# Side Chains at a Toxin Surface: A Nanobody Worked Swap by Swap

The target is a type II toxin-antitoxin system RelE/ParE family toxin from Hyphomicrobiales bacterium.

Target sequence: MKVVLHPGVRSDLESILEWLASERPAAIEPLLRHIDEAIARLSAWPGVAPPVEFGSDIRVVALTRHPYRIFYRVARDAIQILHIRHTSRAPWEGGR

Starting binder, a nanobody, numbered sequentially along the chain: QVQLQESGGGLVQAGGSLRLSCAASGTISRSNIMGWYRQAPGKEREFVAAIRRLGSPDYADSVKGRFTISRDNAKNTVYLQMNSLKPEDTAVYYCAVGDGFGLRRLYEAYWGQGTQVTVSS

Co-folded model of the target and the binder:
Amino acid sequence: MKVVLHPGVRSDLESILEWLASERPAAIEPLLRHIDEAIARLSAWPGVAPPVEFGSDIRVVALTRHPYRIFYRVARDAIQILHIRHTSRAPWEGGR
Amino acid sequence: QVQLQESGGGLVQAGGSLRLSCAASGTISRSNIMGWYRQAPGKEREFVAAIRRLGSPDYADSVKGRFTISRDNAKNTVYLQMNSLKPEDTAVYYCAVGDGFGLRRLYEAYWGQGTQVTVSS
Repeated sequence: MKVVLHPGVRSDLESILEWLASERPAAIEPLLRHIDEAIARLSAWPGVAPPVEFGSDIRVVALTRHPYRIFYRVARDAIQILHIRHTSRAPWEGGR
Repeated sequence: QVQLQESGGGLVQAGGSLRLSCAASGTISRSNIMGWYRQAPGKEREFVAAIRRLGSPDYADSVKGRFTISRDNAKNTVYLQMNSLKPEDTAVYYCAVGDGFGLRRLYEAYWGQGTQVTVSS
């Protein structure tokens, strides 16, 4: 399936990379590689992850070795990547 | 609404050098990736090099050690210094800008019109 990046994920990535560049620069490349790999798997298996809550069209997958989750939606012909957020952040509050 | 303009291509003898430039105009995200791809006659377009505003660049194995990518973030301009050129490097070189996580997989990319690089024996 094709992958579409929501503006929110671009903003998330900017914030994550700025923080890591300051605090943990060595973590940048492994994180980006694992996000890329996770998105490739979602493109192949869009329904693999559960909805964030019952009835939601938003799904969430956690990275196994990083404290981040990927929020996405399955559309007709595409996976929409909505956000990438730290796992210690408050529960999902919509597409913001 | 991004326009890309490549320059710096031309004809050069094997072993020579060229420097490509690509300026982006319009609105691009702060997390953008800028890169270079090339297409030789009868072949598919292939990755050459890419760089993000932050982080290390990436290179195709065939150009590693010979090509250097750099960027001027204030001018939204990416450069490709090509040294030790070989006839196999002959191609149209395209500039691209897009979003991505890995540097080789761009989403919603904008492409330049291309600049010809010809390396003679």

Every structure and every outcome below is computed, judged by how a structure prediction model rates the modelled interface; nothing here has been measured.

## 1. R to N at position 105

Does swapping R to N at position 105, in the binder's CDR3 loop, leave binding unchanged?

No, predicted binding goes down. In the starting design, which is the first lead, the binder's R105 forms a salt bridge with the target's D36, an acidic residue on a helix. N is polar but uncharged, so it cannot replace that charge pairing, which is a likely reason for the drop. The model does not place N105 reliably enough to read its new contacts. The starting design stays the current lead.

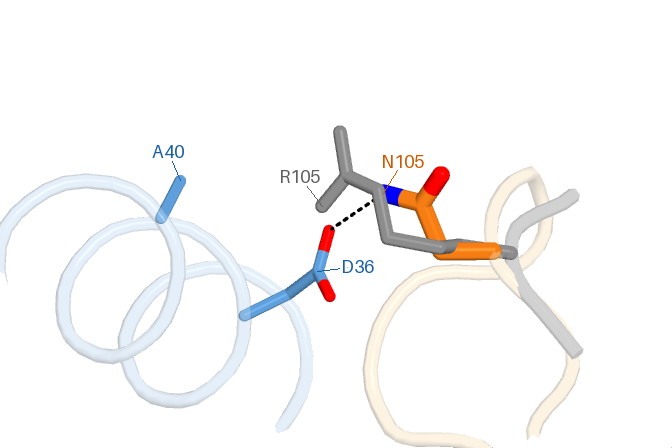
Close-up of the binder's R to N swap at position 105, with the old side chain in gray, the new one in orange and the target's D36 and A40 in blue. The close-ups each come from a single predicted structure, whose polar contacts are dashed; the text counts only contacts that most of the models share.

## 2. L to W at position 54

Does the variant with L to W at position 54, in CDR2, enhance binding of the binder to the target?

Yes, the model expects it to enhance binding. L54 only grazes the target's L17, whereas W54 lies against L17, E18, A21 and I28. Nearby in the binder, R52 now packs against the target's L32, and the backbone of S56 hydrogen-bonds to E29. A plausible reading is that the large aromatic side chain covers greasy helix surface that L leaves mostly open. This variant becomes the current lead.

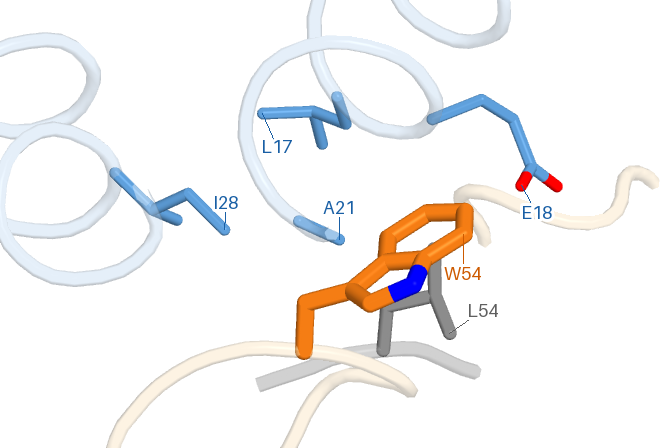
Close-up of the binder's L to W swap at position 54, with the target's L17, E18, A21 and I28.

## 3. S to V at position 31

In a hypothetical where the current lead acquires S to V at position 31, in CDR1, which direction would binding move?

Downward, most likely, according to the prediction. The contacts at the position itself do not say why: S31 and V31 both pack against the target's L13 and E14. The visible losses are in CDR2, where the binder's W54 no longer touches A21 and the S56 backbone gives up its hydrogen bond to E29. How the swap leads to those losses is unclear. The current lead is kept.

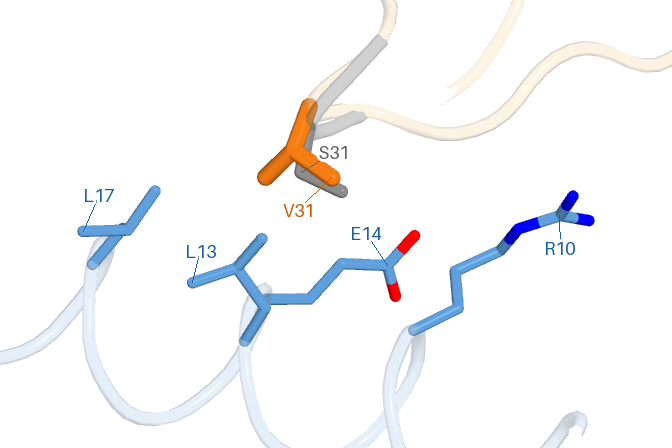
Close-up of the binder's S to V swap at position 31, with the target's R10, L13, E14 and L17.

## 4. R to K at 30, S to N at 56, F to V at 101

Explain what R to K at position 30, S to N at position 56 and F to V at position 101 together do to the binding of the binder.

They impair it badly in the prediction. In CDR1, K30 keeps the backbone hydrogen bond to the target's E14 but not the salt bridge that R30 makes with E18. In CDR2, N56 still reaches E29, now through its side chain. In CDR3, F101 fills a pocket lined by L5, V9, L13, I35, D36, I39 and I84, while V101 touches only L5, I35, I39 and I84. The salt bridge from the binder's R105 to D36 also disappears, as does W54's contact with I28. The smaller V probably leaves part of the pocket empty, but this trio cannot show how much each swap contributes. The current lead stands.

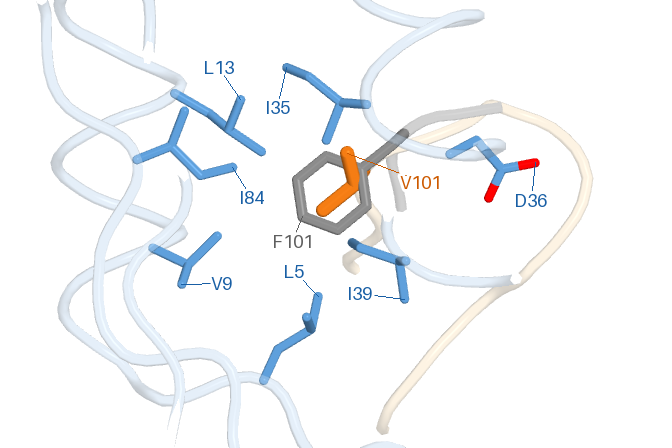
Close-up of the binder's F to V swap at position 101, with the target's L5, V9, L13, I35, D36, I39 and I84.

## 5. G to K at position 55

How does G to K at position 55, in CDR2, change affinity for the target?

It probably lowers it, by the model's estimate. The neighbor here is the target's acidic E29, so a positively charged K looks sensible on paper. Yet K55 touches E29 no more firmly than G55 does, and no salt bridge appears. Meanwhile the binder's W54 loses A21 and the S56 backbone loses its hydrogen bond to E29. Opposite charge nearby seems not to be enough unless the side chain actually engages. The current lead is unchanged.

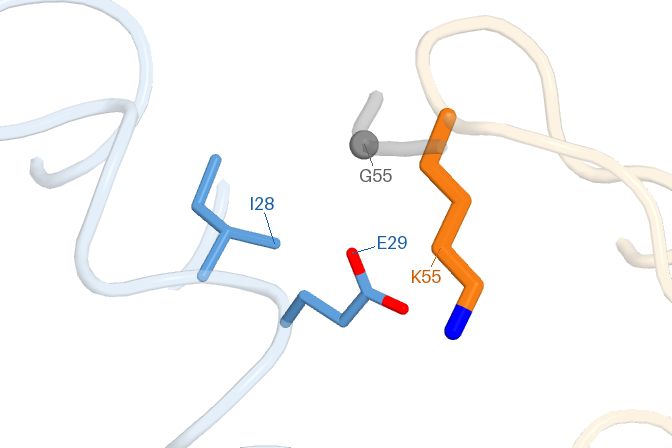
Close-up of the binder's G to K swap at position 55, with the target's I28 and E29.

## 6. S to L at 29, F to W at 101, R to K at 105

Does combining S to L at position 29, F to W at position 101 and R to K at position 105 reduce the binder's affinity for the target?

Yes, the prediction reduces it, and by a large margin. In the lead, S29 in CDR1 rests against the target's R10 and E14, F101 fills the greasy pocket, and R105 pairs with D36. None of the three replacements settles into a trustworthy position, so their contacts cannot be compared. W is aromatic like F but larger, and may not fit the same space; with three swaps at once, that remains a guess. The lead does not change.

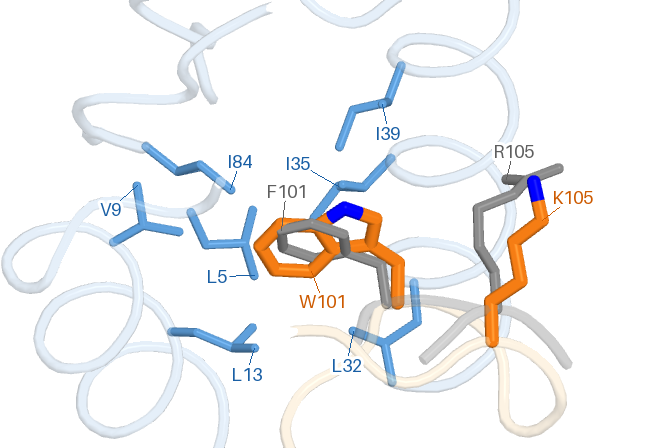
Close-up of the binder's F to W swap at position 101 and R to K swap at position 105, with the target's L5, V9, L13, L32, I35, I39 and I84.

## 7. R to N at 30, S to A at 31, F to V at 101

Does the set of R to N at position 30, S to A at position 31 and F to V at position 101 leave binding unchanged?

No, predicted binding goes down, and steeply. R30 contributes a salt bridge to the target's E18 and a backbone hydrogen bond to E14; S31 packs against L13 and E14; F101 occupies the pocket. The model is unsure where any of the new side chains sit. The set removes a positive charge and shrinks the pocket residue, and either change could hurt, but the variant does not separate them. The current lead carries on.

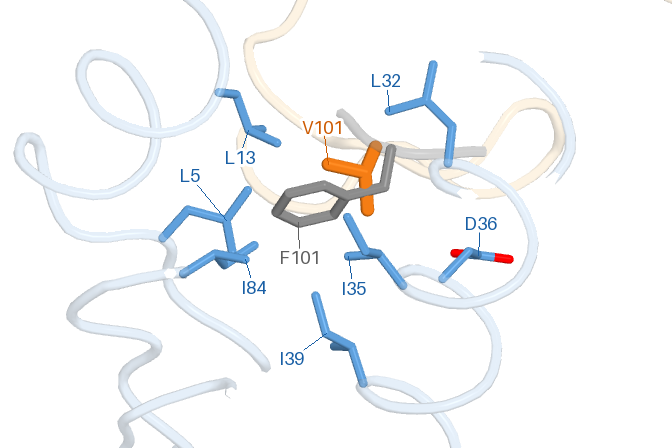
Close-up of the binder's F to V swap at position 101, with the target's L5, L13, L32, I35, D36, I39 and I84.

## 8. W to T at position 54

Does the variant with W to T at position 54 enhance binding of the binder to the target?

No, it is predicted to reduce binding greatly. W54 covers the target's L17, E18, A21 and I28; T54 keeps no lasting contact with the target. Other binder contacts go too: R30's salt bridge with E18 and the S56 backbone hydrogen bond to E29. T is small and partly polar, so it probably cannot replace the broad aromatic surface of W. As this is a single swap, the loss can be traced to position 54. W54 stays in the lead.

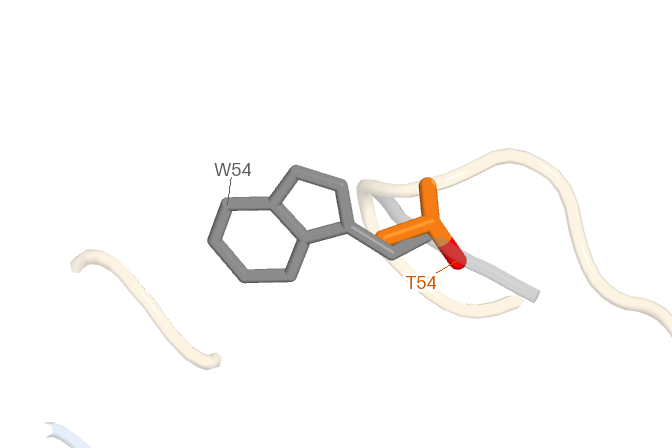
Close-up of the binder's W to T swap at position 54, with the old binder laid onto the new pose and no target residue close enough to be drawn.

## 9. S to F at 31, G to L at 100, R to P at 105

In a hypothetical where the current lead acquires S to F at position 31, G to L at position 100 and R to P at position 105, which direction would binding move?

Downward, most likely, and a long way in the model's view. S31 packs against the target's L13 and E14, G100 in CDR3 lightly brushes L13, and R105 pairs with D36. The new side chains have no dependable placement. P carries no charge, so the pairing with D36 cannot survive in its old form, but the two bulkier residues may matter as much. The lead remains as it was.

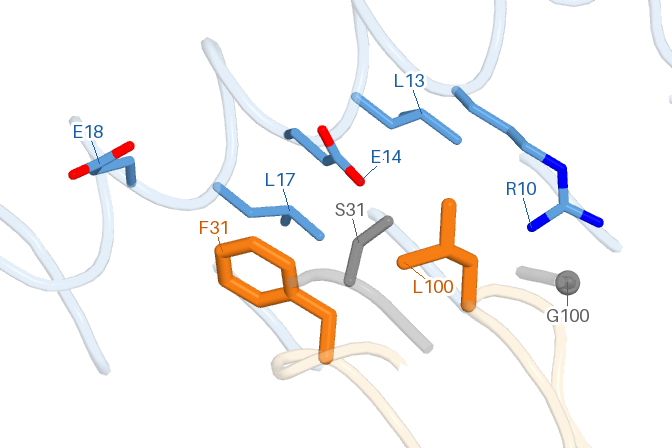
Close-up of the binder's S to F swap at position 31 and G to L swap at position 100, with the target's R10, L13, E14, L17 and E18.

## 10. F to L at position 101

Explain what F to L at position 101 does to the binding of the binder.

It impairs binding severely, as predicted. F101 reaches the target's L5, V9, L13, I35, D36, I39 and I84, more target residues than any other binder side chain. L is also hydrophobic, yet the model cannot place it with confidence. Greasiness alone therefore seems insufficient; the size and flat ring of F probably matter as well. This single swap puts the loss on position 101 itself. The lead keeps its F.

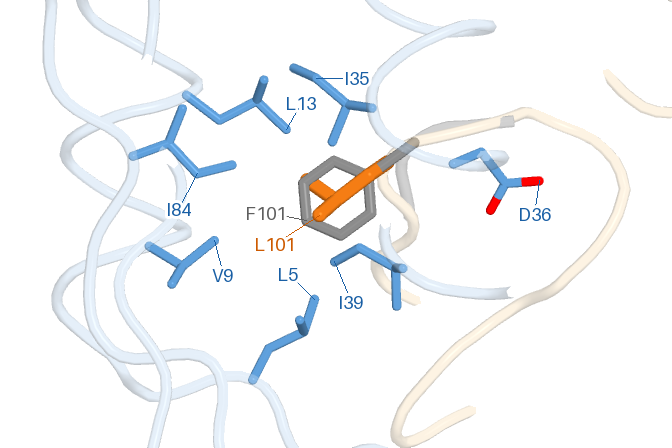
Close-up of the binder's F to L swap at position 101, with the target's L5, V9, L13, I35, D36, I39 and I84.

## 11. G to V at position 55

How does G to V at position 55 change affinity for the target?

It probably raises it, on the model's reckoning. G55 has no side chain and only skims the target's E29; V55 packs against it. Elsewhere the binder's S29 gains a hydrogen bond to E14, and the G102 backbone gains one to D36. There are costs: S31 loses L13, R52 loses L32 and W54 loses I28. The new contacts presumably outweigh them. This variant becomes the current lead.

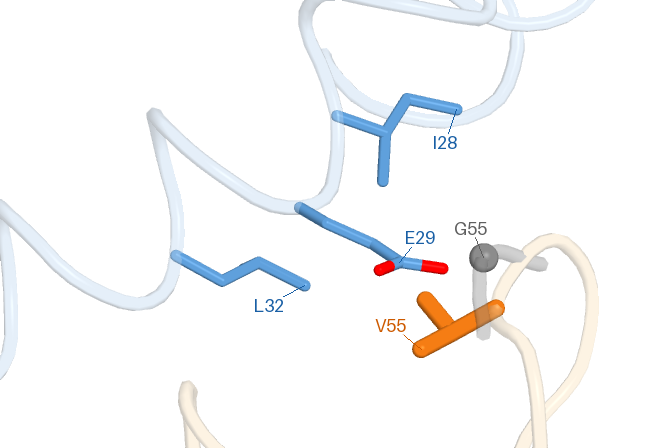
Close-up of the binder's G to V swap at position 55, with the target's I28, E29 and L32.

## 12. R to S at 30, S to V at 31, G to Q at 102

Does the trio of R to S at position 30, S to V at position 31 and G to Q at position 102 reduce the binder's affinity for the target?

No, the prediction raises it. S30 gives up R30's salt bridge with the target's E18 and only lightly meets E14. V31 packs against L13 and E14, where S31 had only E14. In CDR3, Q102 keeps the backbone hydrogen bond to D36, adds one from its side chain, and packs against R33 and D36. The binder's F101 now also touches D36, and Y107 hydrogen-bonds to it. Polar Q suits this charged patch, which may offset the lost salt bridge, though the three swaps are not separated. All three are carried forward in the new lead.

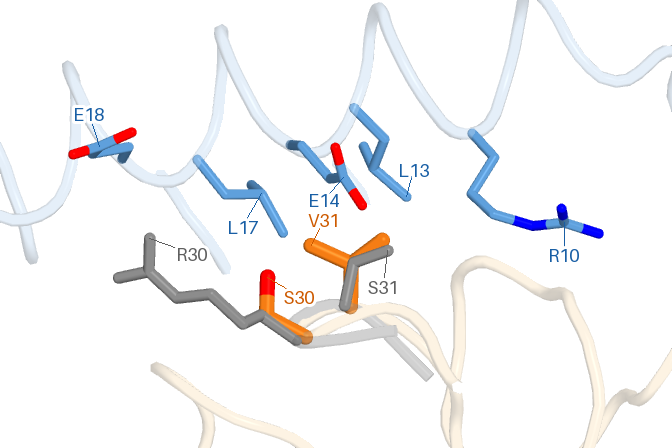
Close-up of the binder's S to V swap at position 31 and R to S swap at position 30, with the target's R10, L13, E14, L17 and E18.

## 13. R to K at position 52

Does R to K at position 52, in CDR2, leave binding unchanged?

Yes, predicted binding is about the same. R52 sits loosely near the target's L13 and L32, and K52 sits just as loosely near L13, L17 and L32. Both are long and positively charged, and neither is firmly engaged, so little seems to depend on the choice. The lead keeps R52.

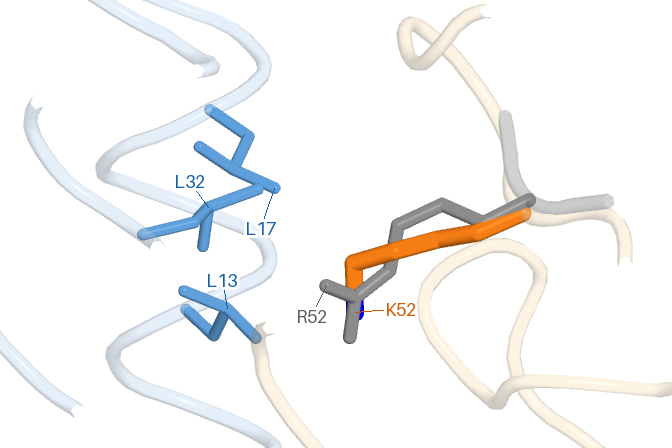
Close-up of the binder's R to K swap at position 52, with the target's L13, L17 and L32.

## 14. D to E at 99, F to T at 101, R to K at 105

Does the variant with D to E at position 99, F to T at position 101 and R to K at position 105 enhance binding of the binder to the target?

No, it is predicted to reduce binding by a wide margin. Charge pairing is well served: E99 keeps the salt bridge that D99 makes with the target's R10, and K105 forms one with D36, which R105 in this lead only grazes. But T101 touches just I35 and D36, with a hydrogen bond to D36, and leaves the rest of F101's pocket. The binder's Q102 also trades its side-chain hydrogen bond to D36 for one to the backbone of L32. Losing the greasy filling is the likeliest culprit, although the swaps came together. The lead stays put.

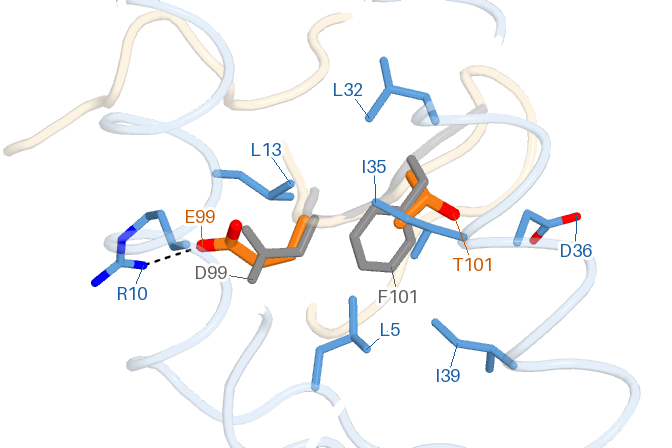
Close-up of the binder's F to T swap at position 101 and D to E swap at position 99, with the target's L5, R10, L13, L32, I35, D36 and I39.

## 15. S to N at position 56

In a hypothetical where the current lead acquires S to N at position 56, in CDR2, which direction would binding move?

Probably nowhere; the prediction stays flat. S56 and N56 each make only slight contact with the target's E29. Both are small, polar and uncharged, so a similar result is unsurprising. S56 remains in the lead.

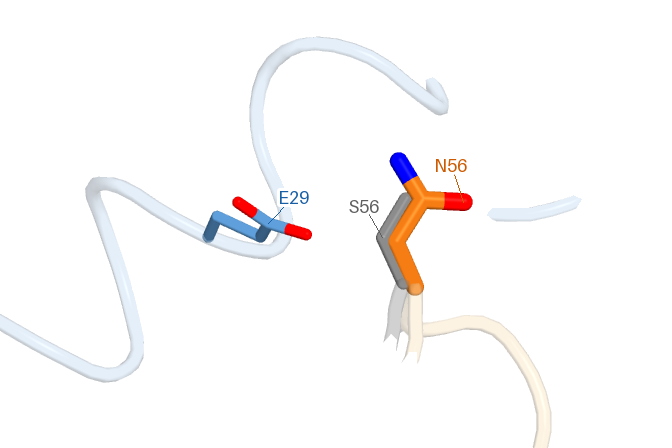
Close-up of the binder's S to N swap at position 56, with the target's E29.

## 16. G to Q at position 100

Explain what G to Q at position 100 does to the binding of the binder.

It impairs predicted binding heavily. G100 only brushes the target's L5 and L13, and Q100 holds no stable contact at all. So small a change in contacts does not explain so large a drop. One possibility is that this part of CDR3, next to F101, depends on G having no side chain. The lead retains G100.

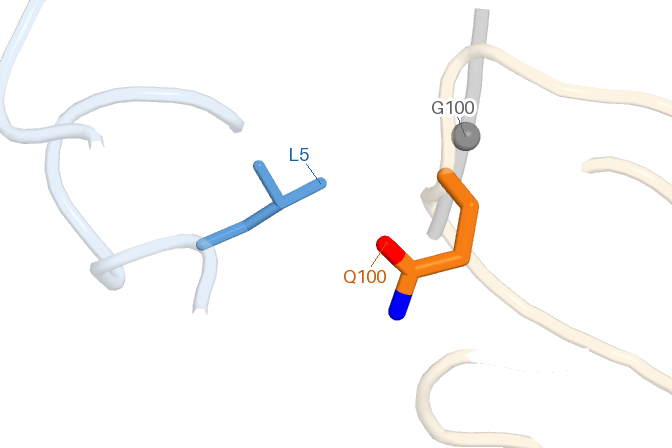
Close-up of the binder's G to Q swap at position 100, with the target's L5.

## 17. S to L at position 30

How does S to L at position 30, in CDR1, change affinity for the target?

It probably leaves it unchanged, as modelled. S30 only grazes the target's E14, and L30 has no lasting contact. With so little at stake on either side, a flat result is reasonable. S30 stays.

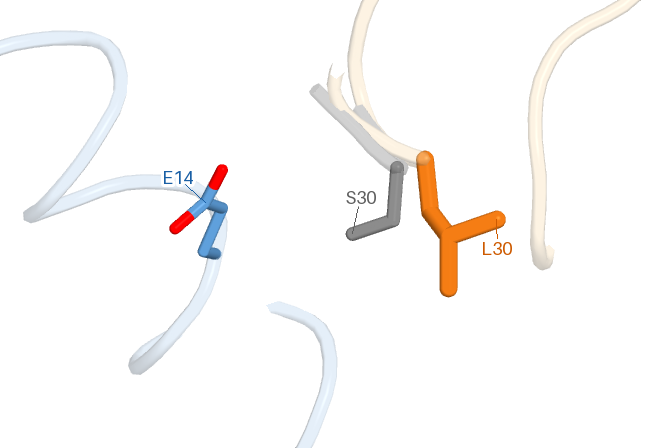
Close-up of the binder's S to L swap at position 30, with the target's E14.

## The best design

The overall best is the lead that emerged with S30, V31 and Q102, which also carries W54 and V55. It is predicted to bind far better than the starting design.

Final binder sequence: QVQLQESGGGLVQAGGSLRLSCAASGTISSVNIMGWYRQAPGKEREFVAAIRRWVSPDYADSVKGRFTISRDNAKNTVYLQMNSLKPEDTAVYYCAVGDGFQLRRLYEAYWGQGTQVTVSS

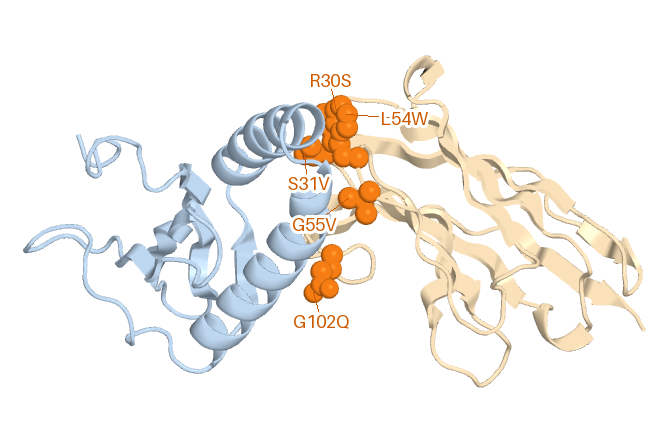
The whole final complex, with the target in pale blue, the binder in pale orange and the side chains that differ from the start as orange spheres.

## What this target wants from a binder

The predictions favor a large aromatic side chain at two binder positions. F101 fills the pocket formed by the target's L5, V9, L13, L32, I35, I39 and I84, beside D36. L alone there is predicted to be far worse, and V, W and T all appear in variants that fall just as hard, though never alone. W54 covers L17, E18 and A21, and both L and T do worse.

Around these anchors, the predictions favor side chains that engage the target's charged residues. D99 pairs with R10, and Q102 and Y107 hydrogen-bond to D36, though Q102 was tested only within a trio. At position 55, V packs against E29 and helps, while K, despite its charge, does not.

Some positions depend on their surroundings. V31 looks harmful alone in an earlier lead, yet belongs to the trio that improves a later one. R105 seems to matter while it pairs with D36, but only grazes it later. Positions 30, 52 and 56 tolerate the single swaps tried in the last lead.

What to avoid, on these predictions, is shrinking or reshaping the residue at 101, giving up the aromatic at 54, or adding a side chain at G100. Nor should a nearby opposite charge be counted as a contact until the model shows one forming.